Mutations in a minibinder against FliS

The target is the flagellar protein FliS from Butyrivibrio.

Target sequence: MTQEKKQEFTLKISQANKTQLITILYEMVIEYLNDAIDEIGIGKKDEADKYIGYAQSCIDELIRSLNLSYELAKNLHAIYIFSKKELMVAGVNYSSHKIWRVVQNFKCLKEAYKEIEKYDTSSPMMGNTQKVYTGLTYGRHCLNEDLAMVCANRGYMA

Starting binder: NNSDDREIRELLEELLSLMGFGEDKSPNIYALVEDNFGKKVAADPHKMKDILKAYIKIAKVNKAAQ

The predicted pose of the binder on its target:
């Protein structure tokens, strides 16, 4: 993922409500995993490991965001856990096909949430987030760590 | 109207079946929609149908991942 793309995601996150954050995380998983597929294709296994790791961190944030009192959240949890297991195997055998299957699943999830995010009129989760991002951007923080800090104390959506 | 009510019932039945539940869990799905989108959205047949279709897509991803 390019530095310009990372900056685009950071801005999107600062402006996103709870449903939009979910679709942004899905986009990030897809982008990182496509990068991993590309690096495997040119033999750069160490770079592929990095991108798989970043995708795993995004999935960890999705799991942390679940409210498991809802039955649909249990469905999402199962998808996320299966995806993490598939990516663990792909980090051992470098199977682009397994990564591609995970990408297709997350594309389907993103499509579903994109269709209904317009019905979520809640406020951005970060509120006056410029202060939060200013504090977080002084250090070298991965985007997933920034999101983890913001979403750590919130259960939301199934 | 009766057409909307029938379509919503069919979507609920499909969703609950995909998740392994009977129709007696339909109130739980309405509570989920209300908590995420508000009571006005859950009461709007058009919006409720759109949301149920999206939830069905999510449930189908889980089955495909098995």
């Amino acid at each position: 993922m390019t530095q310009e793309k990372k900056q685009e995601f950071t801005l999107k996150i600062s402006q996103a409500n709870k449903t939009q954050l979910i679709t942004i995380l899905y986009e990030m998983v897809i982008e990182y995993l496509n990068d991993a597929i590309d690096e495997i294709g040119i033999g750069k296994k160490d770079e592929a490991d990095k991108y798989i790791g970043y995708a795993q961190s995004c999935i960890d944030e999705l799991i942390r965001s679940l409210n498991l009192s809802y039955e649909l959240a249990k469905n999402l949890h199962a998808i996320y856990i299966f995806s993490k297991k598939e990516l663990m195997v792909a980090g051992v055998n470098y199977s682009s096909h397994k990564i591609w299957r995970v990408v297709q699943n997350f594309k389907c999830l993103k499509e579903a949430y994109k269709e209904i995010e317009k019905y979520d009129t809640s406020s951005p989760m970060m509120g006056n987030t410029q202060k939060v991002y200013t504090g977080l951007t002084y250090g070298r923080h991965c985007l997933n760590e920034d999101l983890a800090m913001v979403c750590a104390n919130r259960g939301y959506m199934a | 109207n009766n057409s909307d009510d029938r379509e919503i019932r069919e979507l609920l039945e499909e969703l609950l079946s995909l998740m392994g539940f009977g129709e007696d869990k339909s109130p739980n799905i309405y509570a989920l929609v209300e908590d995420n989108f508000g009571k006005k959205v859950a009461a709007d047949p058009h919006k409720m149908k759109d949301i149920l279709k999206a939830y069905i897509k999510i449930a189908k991803v889980n089955k495909a991942a098995q």

All structures, and all judgments of whether a mutation strengthens, weakens or preserves binding, are computed rather than measured.

Trial 1. Problem: The starting binder serves as the reference, the best design so far, until a variant outranks it. Its N36, in helix 2, makes a backbone hydrogen bond to target K18. What does N36Y do? Solution: The mutation is predicted to be neutral, so the reference stays. Tyrosine keeps that bond, lies against target K18, Y156, M157 and A158, and hydrogen-bonds to T19 and the Y156 backbone. The added contacts bring no evident advantage.

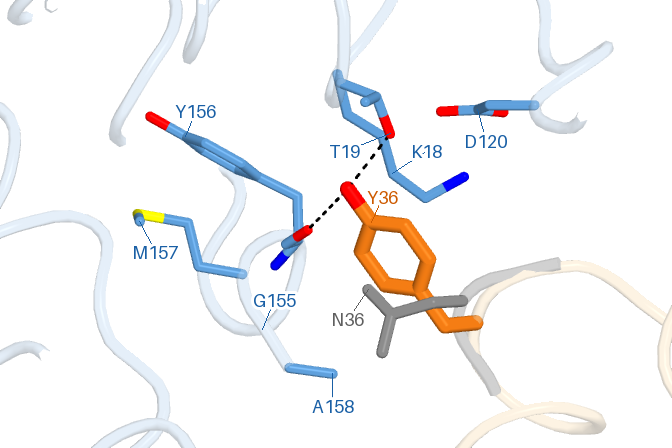
N36Y near target K18, T19 and Y156 to A158, with the old side chain gray, the new one orange and target residues blue. Here and below, any dashes link polar atoms that lie close in one sampled model; the description keeps to bonds found in a majority of the models.

Trial 2. Problem: N36Q lengthens the same residue, bonded to target K18, while keeping its amide. Does one extra carbon matter? Solution: It is predicted to be deleterious. Glutamine retains the backbone bond and adds nothing, so its greater flexibility may be an unpaid cost.

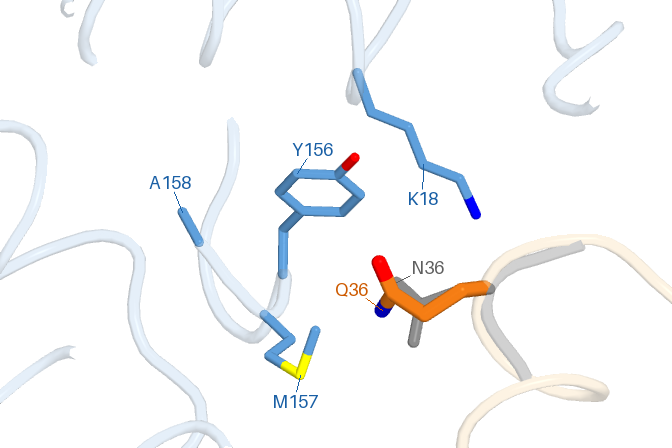
N36Q beside target K18, Y156, M157 and A158.

Trial 3. Problem: Binder Y55, in helix 4, rests against target L72. How does the larger ring of Y55W fare? Solution: The prediction is strongly deleterious. Tryptophan still meets L72, but binder L32 loses that leucine and binder A54 loses target I116. The bulk probably disturbs the neighboring fit.

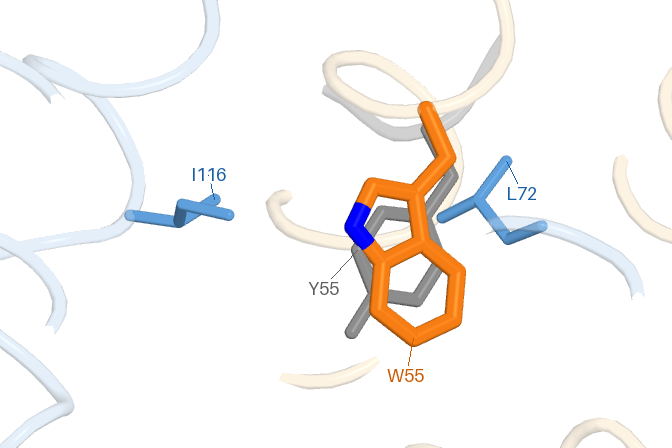
Y55W with target L72 and I116.

Trial 4. Problem: Binder V61, further along helix 4, sits among target I79, N105 and L109. What follows from V61I? Solution: This mutation is predicted to be neutral and is not kept. Isoleucine holds those contacts and reaches target C108, while binder M19 loses target L72. The site appears to tolerate a little more hydrocarbon without rewarding it.

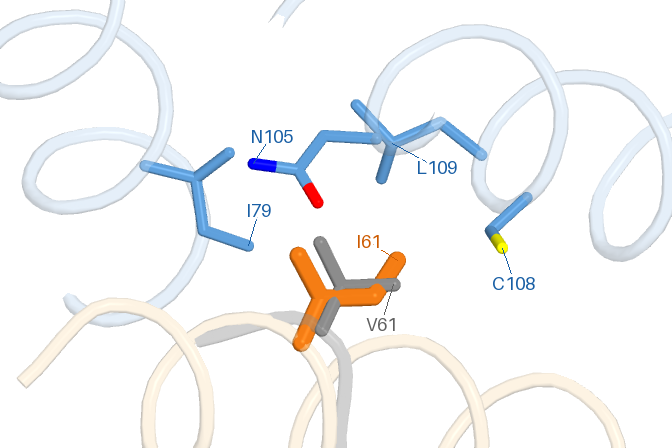
V61I among target I79, N105, C108 and L109.

Trial 5. Problem: Binder V41 in helix 3 and H46 in helix 4 only graze target Y119, while binder V61 meets target I79, N105 and L109. What happens with V41L, H46V and V61W together? Solution: The combination is predicted to be strongly deleterious, and no reliable bound arrangement emerges. Tryptophan may be too large for position 61, but its effect is not isolated.

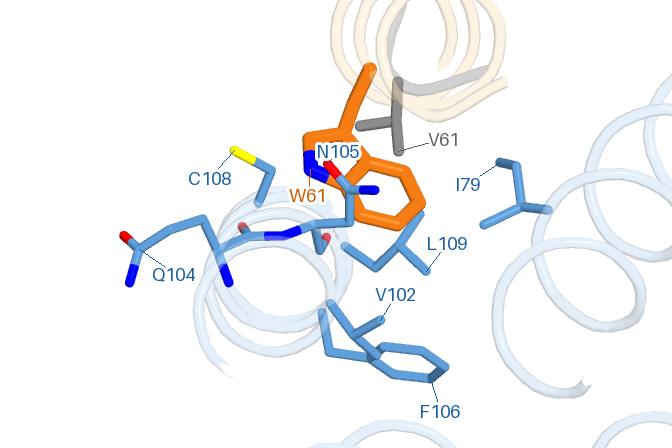
V61W laid onto the reference pose, near target I79, N105, C108 and L109.

Trial 6. Problem: Y55Q replaces the ring against target L72 with a polar amide. What is the effect? Solution: It is predicted to be deleterious. Glutamine still touches L72, now joined by binder L15 and I29, and binder V61 reaches target C108. However, binder D35 loses its hydrogen bond and packing with target Y70, and binder A54 loses target I116. The interface seems to settle differently without tyrosine.

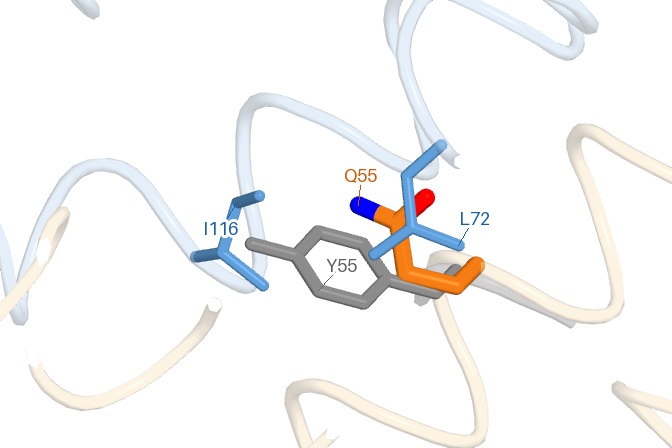
Y55Q with target L72 and I116.

Trial 7. Problem: Binder loop residue F21 touches target E71. In helix 4, A54 meets target A112 and I116, and binder I58 nestles among target L76, L109, A112 and Y113. What do F21R, A54G and I58R do together? Solution: They are predicted to be strongly deleterious, leaving the binder without a dependable placement. Arginine in a hydrophobic pocket is a plausible cause, as is glycine loosening the helix, but the mutations cannot be judged separately.

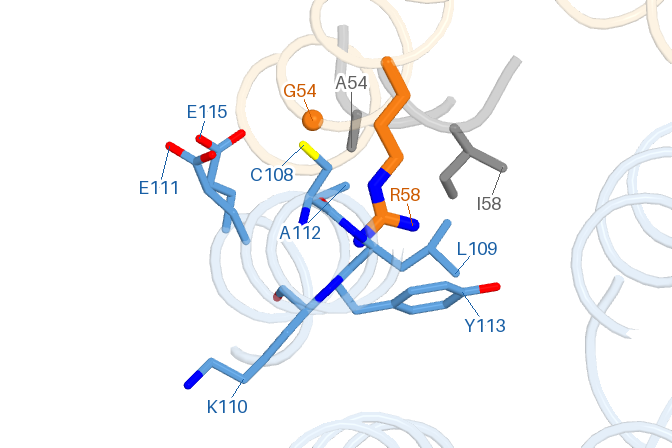
I58R and A54G laid onto the reference pose, near target L109, A112, Y113 and E115.

Trial 8. Problem: Binder L32, in helix 2, lies against target Y70 and L72. How does L32K compare? Solution: A strongly deleterious effect is predicted. Lysine touches Y70 and hydrogen-bonds to it, but leaves L72. Its charge probably suits this nonpolar patch poorly.

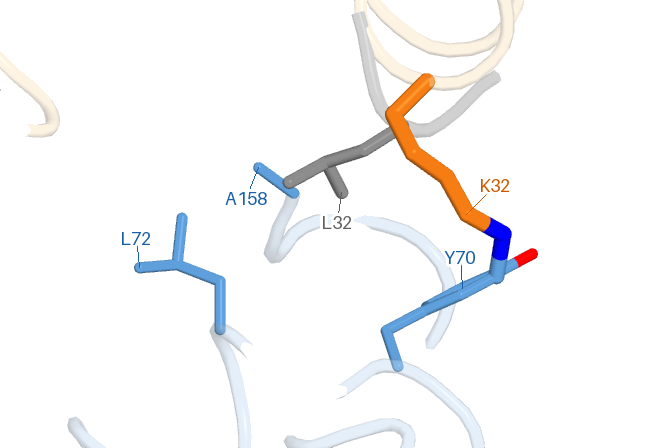
L32K near target Y70, L72 and A158.

Trial 9. Problem: Binder M19, in helix 1, touches target E71 and L72. Binder Y55 shares that leucine, and binder V61 meets target I79, N105 and L109. What comes of combining M19Y, Y55M and V61W? Solution: The set is predicted to be strongly deleterious, with no trustworthy complex to inspect. V61W recurs from trial 5 and is again suspect, though replacing Y55 could suffice.

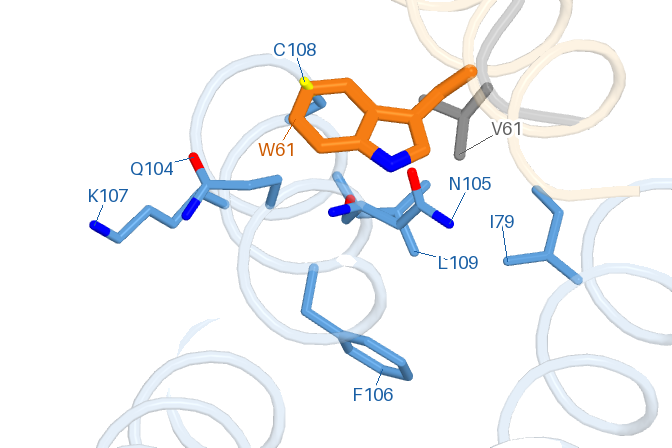
V61W overlaid on the reference pose, with target I79, N105, C108 and L109.

Trial 10. Problem: Binder K57, in helix 4, touches target A112 and forms a salt bridge with E115. What does K57H change? Solution: The predicted effect is neutral, and lysine stays. Histidine keeps A112, touches target C108 and hydrogen-bonds to its backbone, while binder M19 gains target N75. The salt bridge seems either dispensable or offset by these contacts.

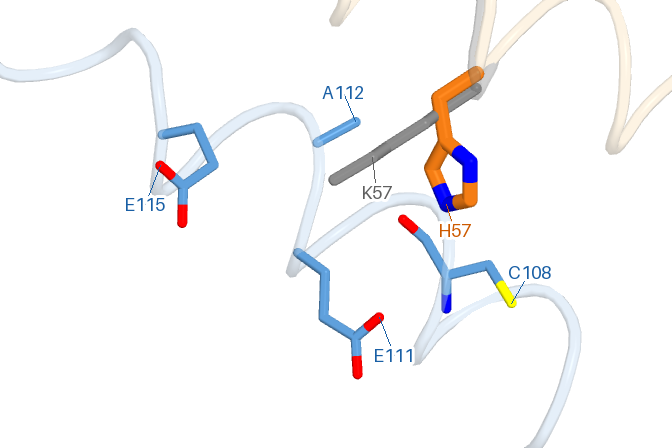
K57H beside target C108, A112 and E115.

Trial 11. Problem: Y55L sets an aliphatic side chain where tyrosine meets target L72. How does the design respond? Solution: The mutation is predicted to be strongly deleterious. Leucine keeps that contact, but packing is lost between binder D35 and target Y70, and between binder I51 and target I116. Taken with tryptophan and glutamine, this suggests that tyrosine's particular shape matters more than hydrophobicity.

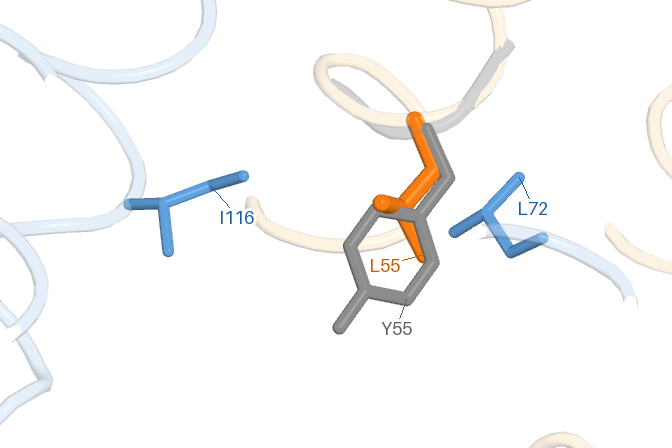
Y55L with target L72 and I116.

Trial 12. Problem: N36D puts a negative charge on the residue that makes a backbone bond to target K18. Does the charge matter? Solution: Aspartate is predicted to be deleterious. The bond persists, so the contacts offer little explanation. With no salt bridge formed, the charge may simply be costly to bring into the interface.

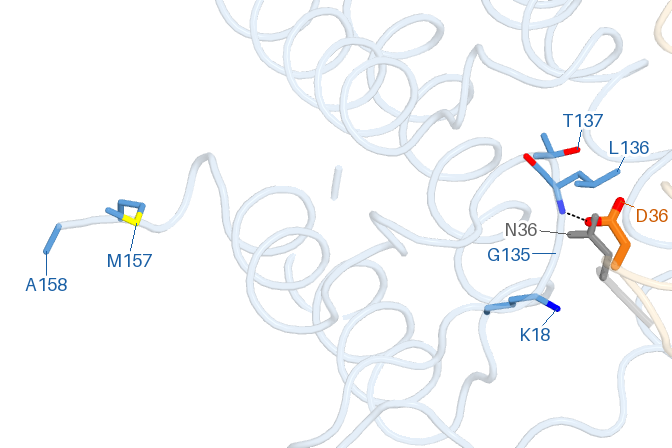
N36D near target K18, M157 and A158.

Trial 13. Problem: Binder A59, in helix 4, scarcely reaches target N75. What does the larger side chain of A59H bring? Solution: The outcome is predicted to be deleterious, although histidine now contacts target L72 and N75. Fitting a polar ring here may cost more than those contacts return.

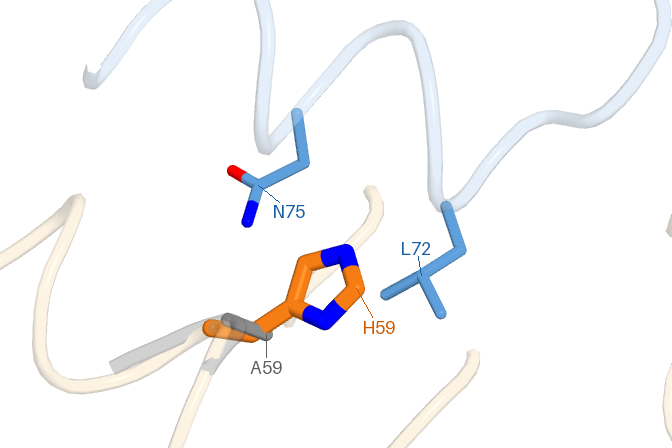
A59H beside target L72 and N75.

Trial 14. Problem: Binder D50, in helix 4, rests against target Y119 and hydrogen-bonds to it. What happens when D50R reverses the charge? Solution: The reversal is predicted to be strongly deleterious. Arginine keeps both interactions and adds packing and a salt bridge with target E115, but it also approaches target K118. Repulsion between the positive charges may outweigh the gain.

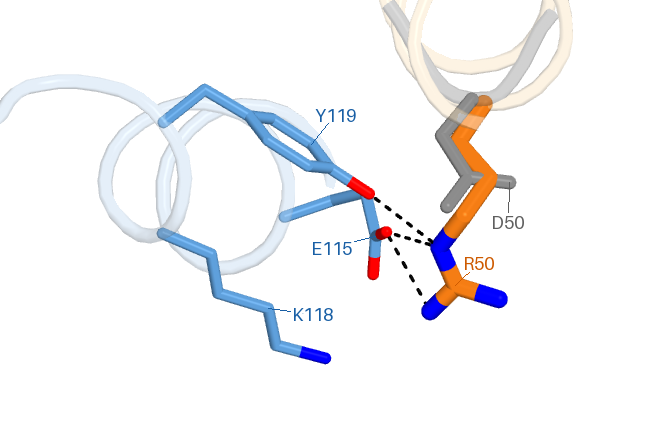
D50R with target E115, K118 and Y119.

Trial 15. Problem: Binder A65, near the end of helix 4, touches target F82. How does A65V fare? Solution: It is predicted to be beneficial, and the variant becomes the reference. Valine spans target I79 and F82, though binder I58 loses target A112. Fuller coverage of this hydrophobic patch is the likely reason.

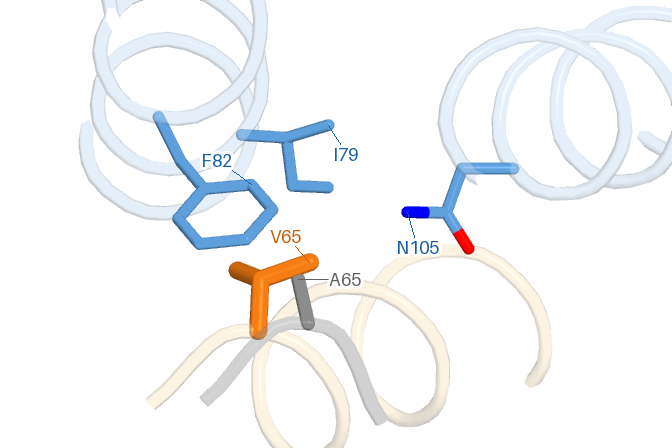
A65V near target I79, F82 and N105.

Trial 16. Problem: Binder S26, in helix 2, has no lasting contact with the target. Does S26I make a difference? Solution: The mutation is predicted to be beneficial and joins A65V in the reference. Isoleucine makes no persistent contact either. However, binder K25 gains packing and a salt bridge with target E71, binder P27 leaves that glutamate, and binder N28 hydrogen-bonds to the backbone of target S69. The effect is probably indirect, through repositioning of the start of helix 2.

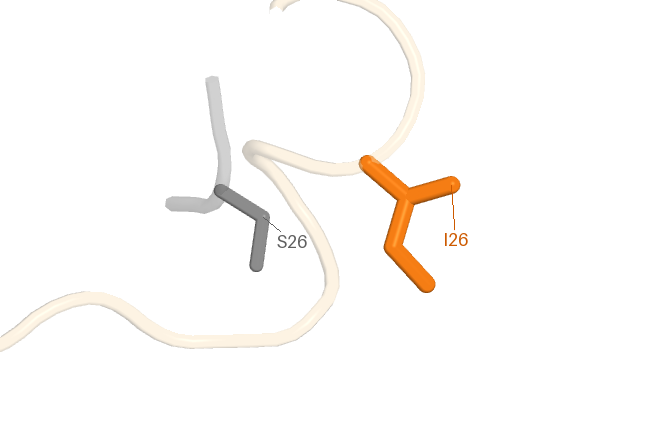
S26I with the old binder laid onto the new pose and no target residue near enough to draw.

Trial 17. Problem: L32A trims the leucine lying against target Y70 and L72. What is the result? Solution: Trimming is predicted to be neutral, so the reference keeps leucine. Alanine retains Y70, while both it and binder M19 lose target L72. Since that loss is tolerated here, lysine's penalty in trial 8 more likely reflects its charge.

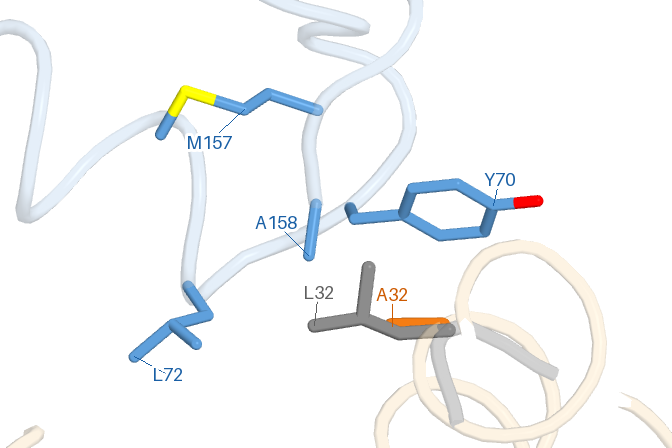
L32A near target Y70, L72, M157 and A158.

Trial 18. Problem: Binder F21 touches target E71, and binder L32 meets target Y70 and L72. Binder N36 bonds to target K18 and now also touches M157. What do F21V, L32V and N36Q do together? Solution: The combination is predicted to be beneficial, and all three enter the reference. V21 keeps target E71, V32 meets target Y70 and A158, and Q36 adds hydrogen bonds to target T19 and the A158 backbone. Binder M19 trades target L72 for N75, and binder N28 stops packing against target E71. Glutamine, unfavorable in trial 2, may need these altered surroundings to reach its partners, but no single mutation can take the credit.

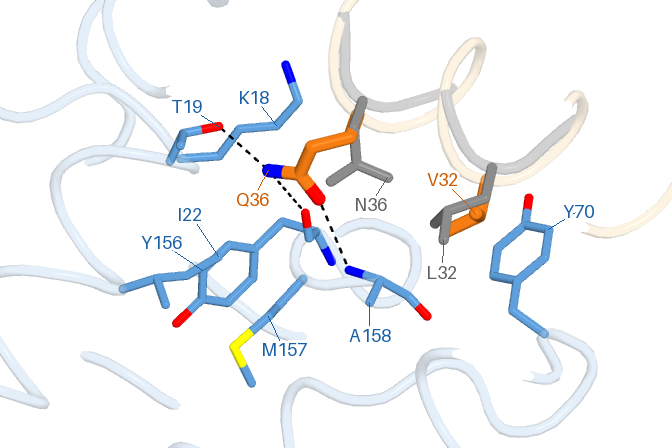
N36Q and L32V with target K18, T19, Y70 and A158.

Trial 19. Problem: Binder N28, in helix 2, touches target Y70 and hydrogen-bonds to the backbone at target S69 and E71. What does N28I do? Solution: It is predicted to be deleterious, and asparagine stays. Isoleucine keeps Y70, but its side chain cannot form those bonds, which probably explains the result. Binder K25 also loses its salt bridge with target E71, and binder M19 loses target N75.

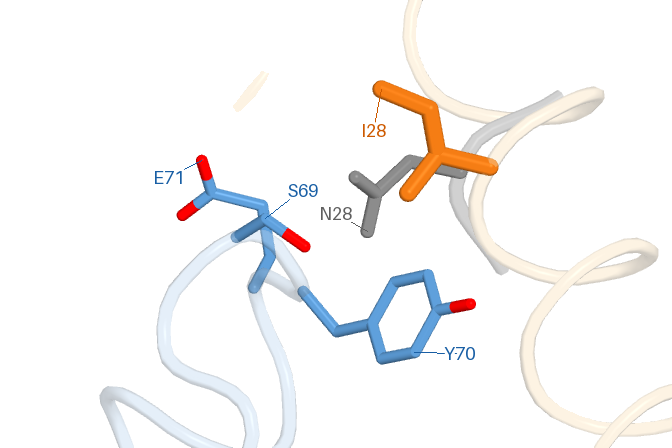
N28I beside target S69, Y70 and E71.

The best design overall comes from trial 18. It carries F21V, S26I, L32V, N36Q and A65V, and is predicted to be far better than the start, with a confidently modelled interface.

Final binder: NNSDDREIRELLEELLSLMGVGEDKIPNIYAVVEDQFGKKVAADPHKMKDILKAYIKIAKVNKAVQ

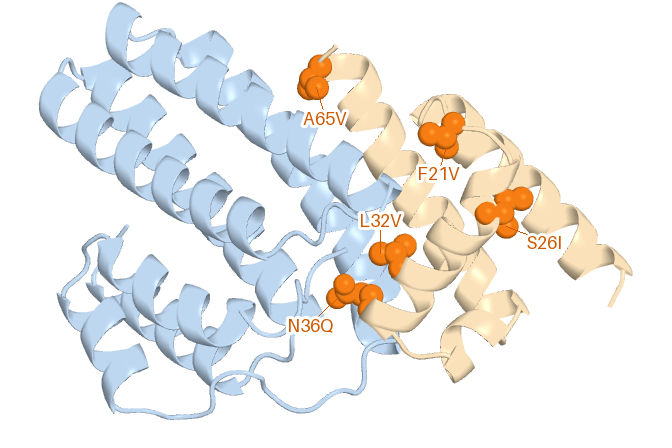
The final complex, with the target pale blue, the binder pale orange and side chains that differ from the start as orange spheres.

What does FliS want from a binder? The predictions favor a largely hydrophobic face on helix 4: I58 among target L72, L76, L109 and Y113, valine or isoleucine at binder position 61, and valine at 65 over target I79 and F82. Tyrosine is preferred at binder position 55 over each single replacement tried. Binder F37, I51 and A54 extend the packing around target I116, while binder D50 and N62 hydrogen-bond to target Y119 and N75, respectively.

Along helix 2, the predictions favor polar partners for the target stretch from S69 to E71, chiefly binder N28, accompanied by K25 and D35. They also favor isoleucine at binder position 26, a nonpolar residue at 32, and Q36 in the company of V21 and V32. They disfavor positive charge at binder positions 32 and 50, aspartate at 36 and histidine at 59. Tryptophan at 61 and arginine at 58 also look risky, though both appear only in combinations.